The target was the bacterial tRNA threonylcarbamoyladenosine biosynthesis protein TsaE.

Target sequence: MKFITENISQTKKIAKDLAGKFILMAAKERVPRGAVIIALLGELGSGKTTFVQGFAHGFNIKKKIISPTFVLMRKFNLNNLPFKYFYHIDCYRINNPRELLGLGLEEIFKDPQNIILIEWADKIRQILPRGTNQIFLKHIGEKKREIIFKLSKTDLKK

Starting nanobody, numbered sequentially along the chain: QVQLQESGGGLVQAGGSLRLSCAASGRTSSILQMGWFRQAPGKEREFVAAIRWLAGRTYDADSVKGRFAISRDNAKNTVYLQMNSLKPEDTAVYYCAAQNAISRNQDPSLFEYWGQGTQVTVSS

Modelled complex:
Amino acid sequence: MKFITENISQTKKIAKDLAGKFILMAAKERVPRGAVIIALLGELGSGKTTFVQGFAHGFNIKKKIISPTFVLMRKFNLNNLPFKYFYHIDCYRINNPRELLGLGLEEIFKDPQNIILIEWADKIRQILPRGTNQIFLKHIGEKKREIIFKLSKTDLKK
Amino acid sequence: QVQLQESGGGLVQAGGSLRLSCAASGRTSSILQMGWFRQAPGKEREFVAAIRWLAGRTYDADSVKGRFAISRDNAKNTVYLQMNSLKPEDTAVYYCAAQNAISRNQDPSLFEYWGQGTQVTVSS
């Protein structure tokens, strides 16, 4: 699926609607599997952090989500949803594989109660599970963004 | 909200040992890292030790490496700081801290939850 957004609000709405889609799909799922993992791919200024904010809004997360230079991962409790935890991971500053030590990603990725949004996910491509959803963001004008969803068939079979 | 309660501080002779405890209560399931900071009078708060909750990896400041050890008890939601070979320079208020995040550094501004602190005094 491909979208063209004209402003920040449209990007946030598309991201919020996607979160709602995963909530509905998880509510219908009968066979447990690993976490829902979403990789955000795109250059600086492509709208990844805006997308994260809209996506988190879909879980009623009211705190402003920012990507501070030194924060690699944040965890949020979710209430009354099929997912128990939302993780935001920002790989922008990952330059050394040793920085992945001690994150606990293997345990996080295998837990079906988790939904995970990863900025700069190409930095950790080699550890992403099969079935990771991909979202490509491209700057195509001053306020225009192109957003392409390449979603896993396993997450979308409903 | 998360509440942190330290215990185990006190007066000890140089070369002695103390064990600090920090019990976490409230919405603790979101904690990704816990640690210890200390602040001596007139100085900035400094990192002492931290433990990543999921993987159990520990980090120590160079000033305490080989003398202090952080550990955890998952069943009690508690972290411990074993302090050995104590020096007068270790005299400070020790603060337990926790965050729902993992960061590349151990900057105190990145920790969301703090205890009230416990005094450790090392006499010569």
């Amino acid at each position: 699926m491909k979208f063209i957004t004209e402003n920040i609000s449209q990007t946030k709405k598309i991201a919020k609607d996607l979160a709602g889609k995963f909530i509905l799909m998880a509510a219908k799922e009968r066979v447990p599997r690993g976490a829902v993992i979403i990789a955000l791919l795109g250059e600086l200024g492509s709208g990844k952090t805006t997308f994260v904010q809209g996506f988190a809004h879909g879980f009623n997360i009211k705190k402003k989500i920012i990507s501070p230079t030194f924060v690699l991962m944040r965890k949020f409790n979710l209430n009354n949803l099929p997912f128990k935890y939302f993780y935001h991971i920002d790989c922008y500053r990952i330059n050394n594989p040793r920085e992945l030590l001690g994150l606990g990603l293997e345990e996080i990725f295998k837990d079906p109660q988790n939904i995970i949004l990863i900025e700069w996910a190409d930095k950790i491509r080699q550890i992403l599970p099969r079935g990771t959803n991909q979202i490509f963001l491209k700057h195509i004008g001053e306020k225009k963004r192109e957003i392409i969803f390449k979603l896993s068939k396993t997450d979308l079979k409903k | 909200q998360v509440q942190l309660q330290e215990s185990g501080g006190g007066l000890v002779q140089a070369g002695g040992s103390l064990r600090l405890s920090c019990a976490a209560s409230g919405r603790t399931s979101s904690i990704l890292q816990m640690g210890w900071f200390r602040q001596a009078p007139g100085k900035e708060r400094e990192f002492v030790a931290a433990i990543r909750w999921l993987a159990g990896r520990t980090y120590d400041a160079d000033s305490v490496k080989g003398r202090f050890a952080i550990s955890r008890d998952n069943a009690k939601n508690t972290v411990y700081l074993q302090m050995n070979s104590l020096k007068p320079e270790d005299t400070a208020v020790y603060y337990c801290a926790a965050q729902n995040a993992i960061s590349r550094n151990q900057d105190p501004s990145l920790f969301e939850y703090w205890g009230q602190g416990t005094q450790v005094t090392v006499s010569s």

The structures and effects on binding here are a prediction model's presumably reasonable guesses, not measurements.

Introduced into the starting binder, R27Q+S30P+N100R+L110N gave a far poorer predicted affinity. Binder Arg27 had hydrogen-bonded to target Asn79, and binder Asn100 had paired backbones with target Lys75, while the binder's Ser30 and Leu110 only grazed the surface. The new design could not be placed reliably on the target, so no single replacement could be blamed. The starting sequence remained the baseline.

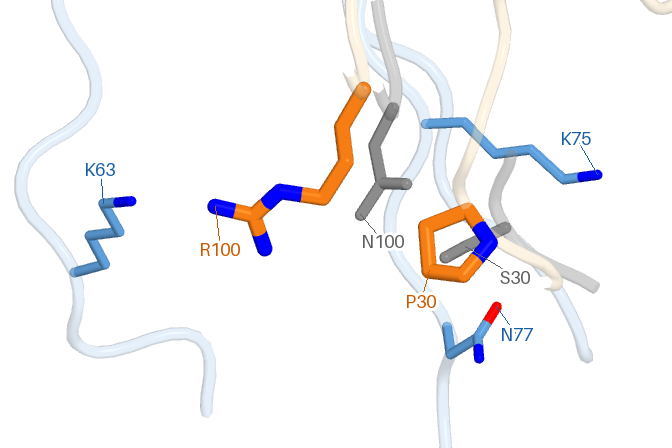
N100R and S30P are shown with old side chains in gray, new ones in orange, and target Lys63, Lys75 and Asn77 in blue. The close-ups each come from a single predicted structure, whose polar contacts are dashed; the description keeps to bonds found in a majority of the models.

S30I+A55V appeared beneficial to predicted binding. Binder Ile30 settled against target Asn77, which serine had only brushed, and binder Val55 kept alanine's contact with target Gly102. Elsewhere, binder Leu54 reached target Gly104, and binder Asn100 added a hydrogen bond to the target's Lys75 backbone. Larger nonpolar side chains may have filled the interface better, though their contributions could not be separated. This design became the baseline.

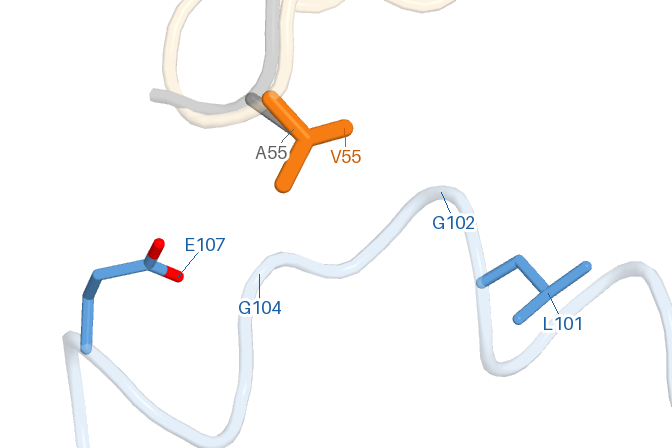
A55V is shown with target Leu101, Gly102, Gly104 and Glu107.

When it came to R27V, modelled binding stayed about where it was. In this baseline, binder Arg27 only skimmed target Asn77, and valine did the same, suggesting that the position contributed little. The replacement was not kept.

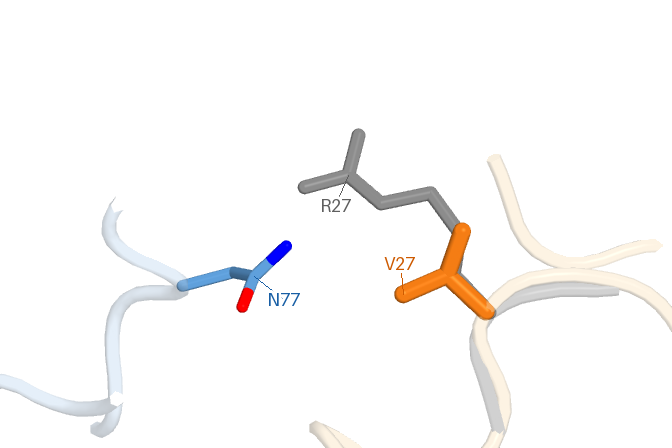
R27V is shown with target Asn77.

With I30Y+A101Y, binding would be expected to suffer badly. Binder Ile30 had rested on target Asn77, and binder Ala101 on target Arg74. The aromatic rings may have been too bulky for one or both sites, but no trustworthy complex emerged to check that against. The baseline stood.

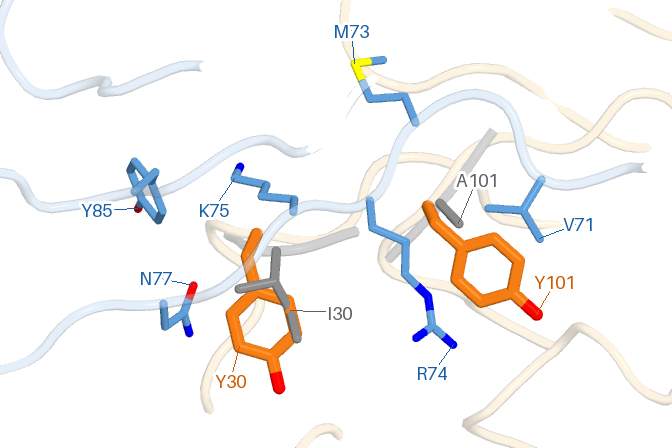
A101Y and I30Y are shown with target residues including Arg74, Lys75, Asn77 and Tyr85.

Once in the binder, S29E+L54N lowered the predicted affinity. Binder Glu29 kept the backbone hydrogen bond to target Lys75 and still lay against target Tyr85, but lost serine's hydrogen bond to that tyrosine. Binder Asn54 gave up leucine's packing against target Gly104 and Ile108 and scarcely reached target Leu103. Either loss could have mattered, and the design was dropped.

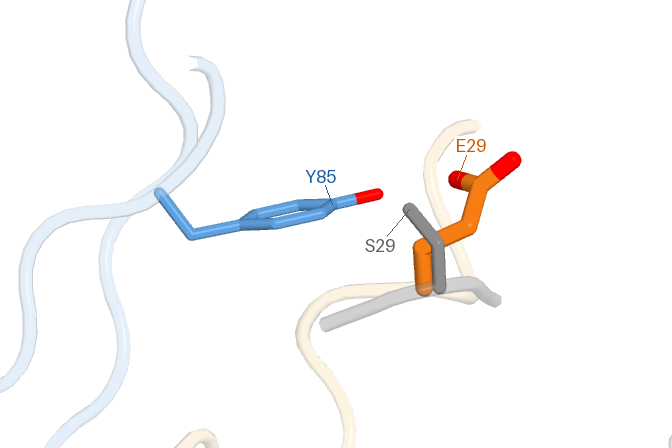
S29E is shown with target Tyr85.

R27E+L54R+N100P+R104L appeared to help modelled binding. Binder Arg54 formed a salt bridge with target Glu107 and stayed against target Ile108, despite approaching the like charge of target Lys75. Binder Pro100 preserved the backbone bond to that lysine, and its ring may have stiffened CDR3. Binder Leu104 surrendered arginine's salt bridge to target Glu99, its hydrogen bond to the target's Arg93 backbone and its contact with target Leu72, yet still paired backbones with target Phe70 and lay against the target's Phe70 and Arg93. Binder Glu27 remained peripheral. No replacement could be credited alone, and all four entered the baseline.

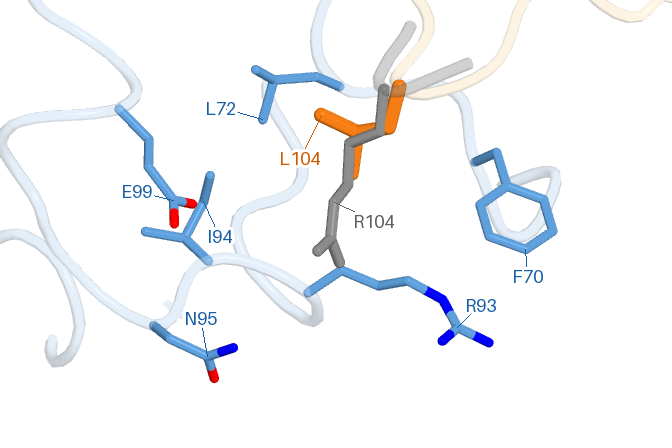
R104L is shown with target residues including Phe70, Leu72, Arg93 and Glu99.

As for I102L+E112V, predicted binding got much worse. Binder Leu102 reproduced isoleucine's contacts, whereas binder Val112 lost glutamate's salt bridges to target Lys63 and Arg74. That lost charge pairing was the likelier cause, although leucine's different shape could not be excluded. Binder Arg54 no longer sat close to target Lys75, but any relief was evidently insufficient, and the baseline held.

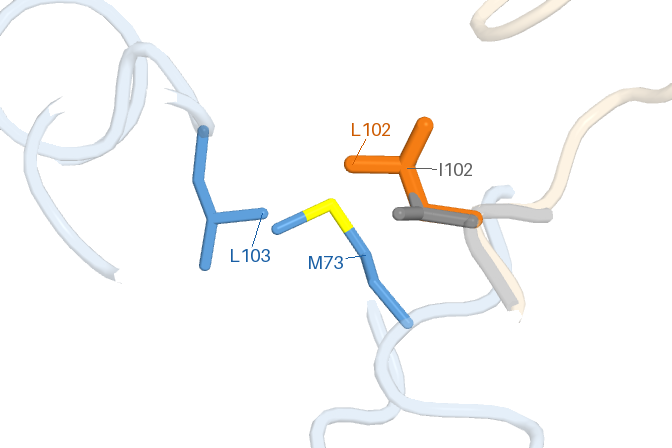
I102L is shown with target Met73 and Leu103.

With E27S+P100T made, binding would probably have been severely compromised, according to the prediction. Binder Ser27 lost only a marginal contact with target Asn77, and binder Thr100 kept the backbone bond to target Lys75. The contacts did not explain so large a drop; losing proline's rigidity was one possibility. Neither replacement was kept.

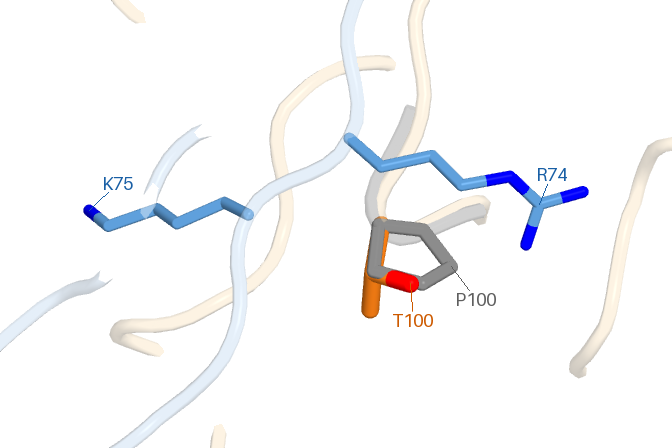
P100T is shown with target Arg74 and Lys75.

Introduced together, S29R+I30V+R52G+L110E gave a weaker computed affinity. Binder Arg29 lost serine's contacts with target Tyr85 and brought positive charge near target Lys84, while binder Gly52 had no side chain to lay on target Leu103. These costs presumably outweighed binder Glu110's new salt bridge to target Arg74 and closer contact with target Val71. Binder Val30 still met target Asn77. The baseline was unchanged.

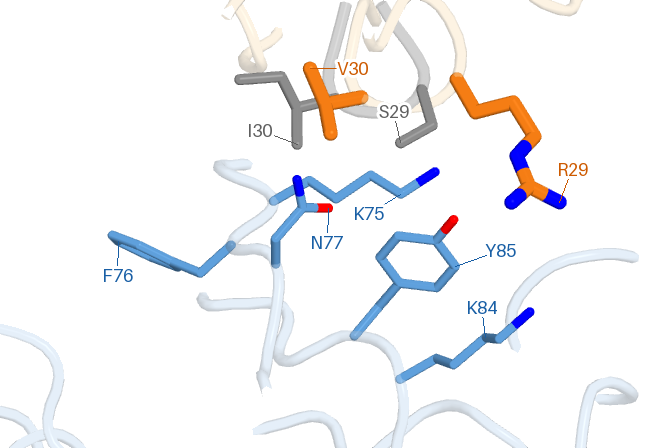
S29R and I30V are shown with target residues including Asn77, Lys84 and Tyr85.

R52L appeared beneficial to predicted binding. Like the arginine before it, binder Leu52 lay against target Leu103, while binder Val55 lost its contact with target Gly102. The gain therefore seemed to be one of chemistry: leucine can cover a hydrophobic neighbour without drawing a charged group out of water. This design became the baseline.

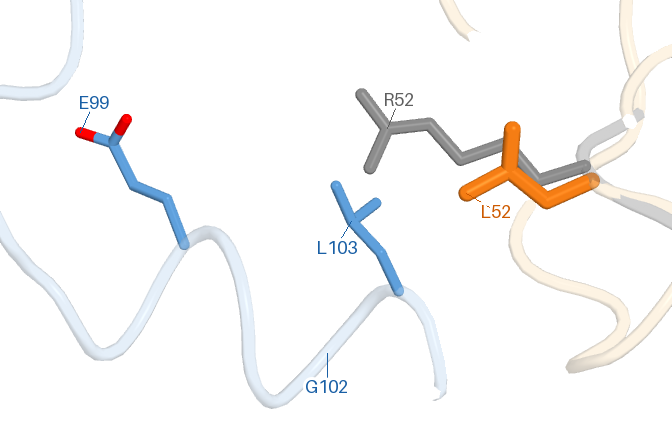
R52L is shown with target Glu99, Gly102 and Leu103.

When it came to P100Y, modelled binding got worse. The backbone bond to target Lys75 survived, but binder Ser29 lost its hydrogen bond to target Tyr85, and binder Leu110 came off target Val71. New contacts from binder Glu27 to target Asn77 and from binder Ile30 to target Tyr85 apparently did not compensate. Proline, which was retained, may have helped set how the binder sat.

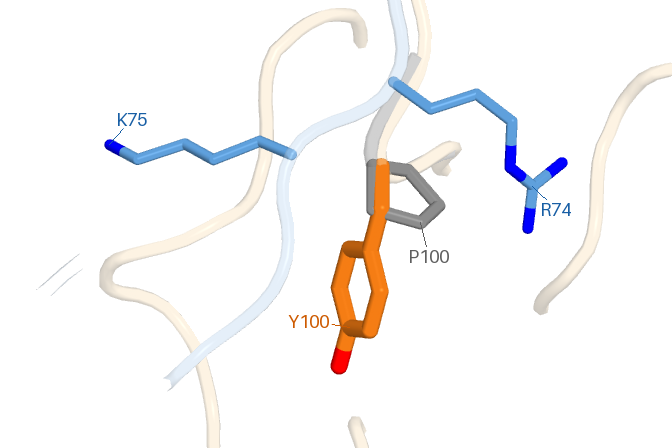
P100Y is shown with target Arg74 and Lys75.

With S29T, binding would be expected to remain essentially untouched. Binder Thr29 kept both the backbone bond to target Lys75 and the hydrogen bond to target Tyr85, as suited another small hydroxyl-bearing residue. The extra methyl offered no evident advantage, and serine stayed.

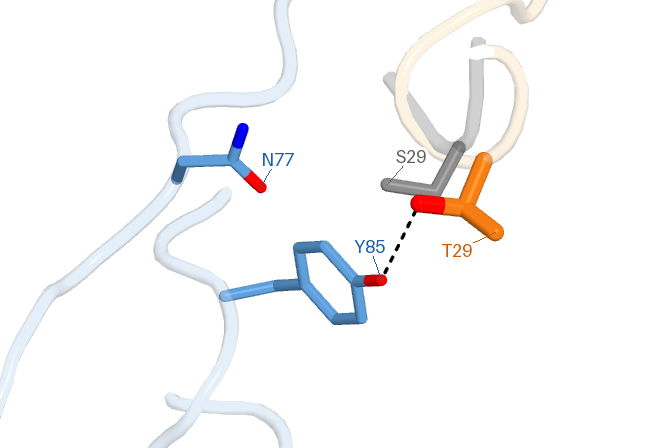
S29T is shown with target Asn77 and Tyr85.

Placed in the binder, I102E reduced the predicted affinity. Binder Glu102 still paired backbones with target Leu72 and Met73 and leaned on the methionine, but lost isoleucine's contact with target Leu103. A carboxylate was probably a poor match for this hydrophobic patch, and the baseline kept isoleucine.

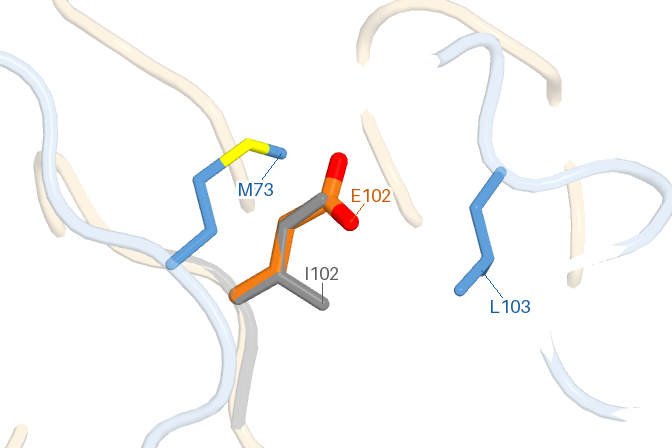
I102E is shown with target Met73 and Leu103.

L32V appeared inconsequential for computed binding. Binder Val32 touched target Met73 and Lys75 as leucine had. Nearby, target Leu103 lost contact with binder Ile102 and gained it with binder Arg57. The shorter hydrophobic side chain seemed adequate, but it was not adopted.

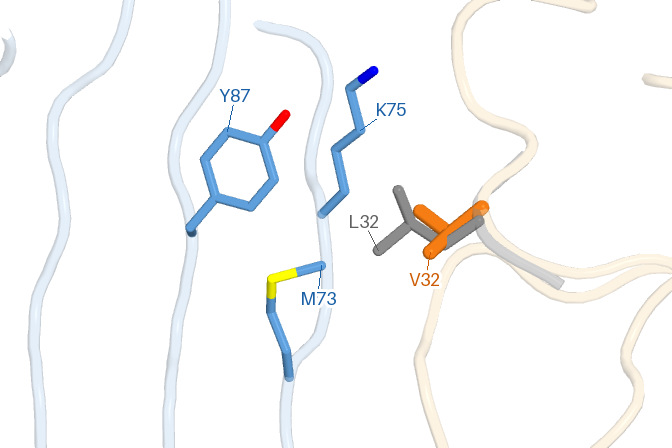
L32V is shown with target Met73, Lys75 and Tyr87.

As for P100R+S103T, predicted binding declined. Binder Arg100 kept the backbone bond and added packing against target Lys75 and Phe76, and binder Thr103 stayed on target Val71. However, target Arg74 lost both its contact with binder Ala101 and its salt bridge with binder Glu112. A long cationic side chain may have disturbed this basic patch, though the threonine was not tested alone. The baseline stood.

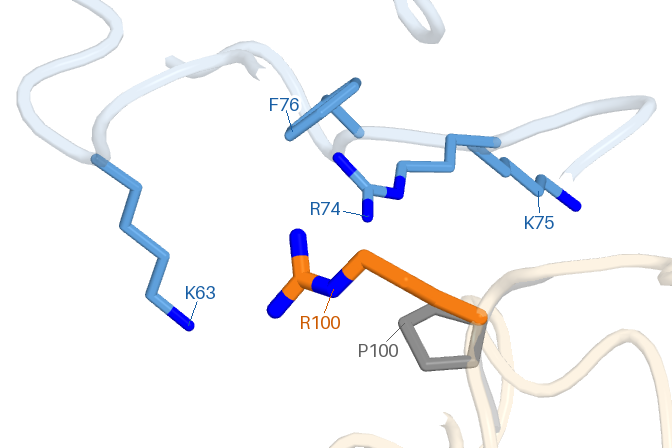
P100R is shown with target Lys63, Arg74, Lys75 and Phe76.

With L32Q+P100W in place, binding would be expected to weaken greatly. Binder Gln32 kept target Lys75 but lost target Met73. Binder Trp100 held the backbone bond and spread over target Lys63, Arg74 and Phe76, and binder Glu112's salt bridge to that arginine disappeared. Binder Ser29 switched its hydrogen bond from target Tyr85 to target Asn77, and binder Arg54 regained target Ile108. The added contacts apparently could not repay those lost, and the design was set aside.

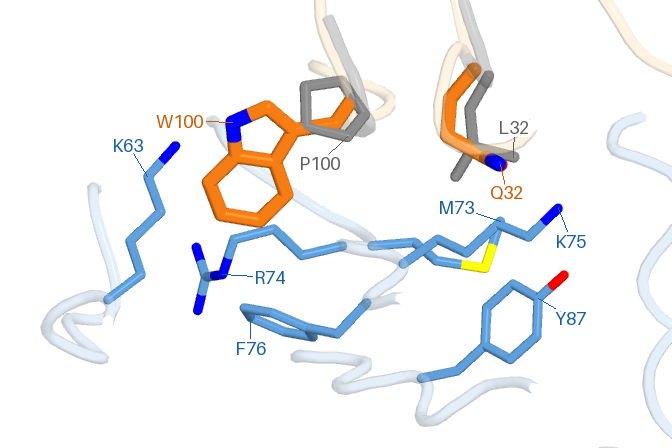
P100W and L32Q are shown with target residues including Lys63, Met73, Arg74 and Phe76.

The best design overall carried R27E+S30I+R52L+L54R+A55V+N100P+R104L. Its interface was modelled with confidence, and it was predicted to bind far better than the starting nanobody.

Final sequence: QVQLQESGGGLVQAGGSLRLSCAASGETSIILQMGWFRQAPGKEREFVAAILWRVGRTYDADSVKGRFAISRDNAKNTVYLQMNSLKPEDTAVYYCAAQPAISLNQDPSLFEYWGQGTQVTVSS

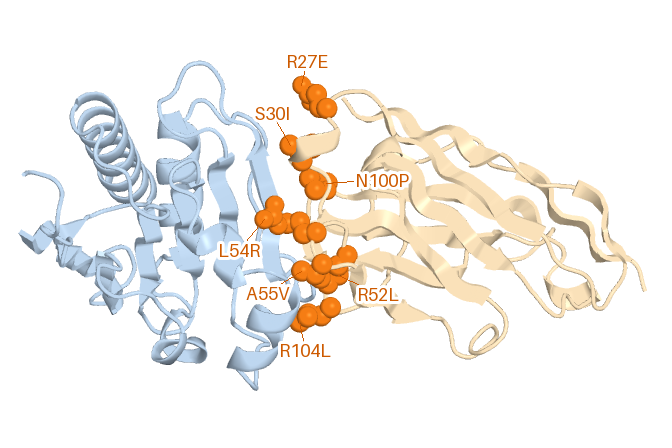
The whole final complex is shown with the target in pale blue, the binder in pale orange and the side chains that differ from the start as orange spheres.

Taken together, the predictions favored a binder that laid CDR3 along the target's Phe70 to Lys75 stretch, with backbone hydrogen bonds from binder positions 100, 102 and 104. Those bonds alone were not enough, since they survived in several poorer designs. Proline was preferred at binder position 100, where tyrosine did worse alone and threonine, arginine and tryptophan did worse in combinations. Binder position 102 favored hydrophobic isoleucine against target Met73 and Leu103, and 104 accommodated leucine against target Phe70 and Arg93. An acidic residue at binder position 112 seemed valuable opposite target Lys63 and Arg74, as every design seen to lose its bridge to that arginine fared worse.

Around this core, the predictions favored serine or threonine at binder position 29 for target Tyr85, leucine or valine at 32 for target Met73, and leucine over arginine at 52 for target Leu103. The binder's Ile30 against target Asn77, Arg54 paired with target Glu107, and Val55, finally against target Leu103, all belonged to improved designs, though none was tested alone. Binder position 27 appeared tolerant. The predictions argued against an acidic residue at binder position 102 and, less certainly because the replacements came in groups, against charge at 29, a polar residue at 32, bulk at 101 and removal of the acid at 112.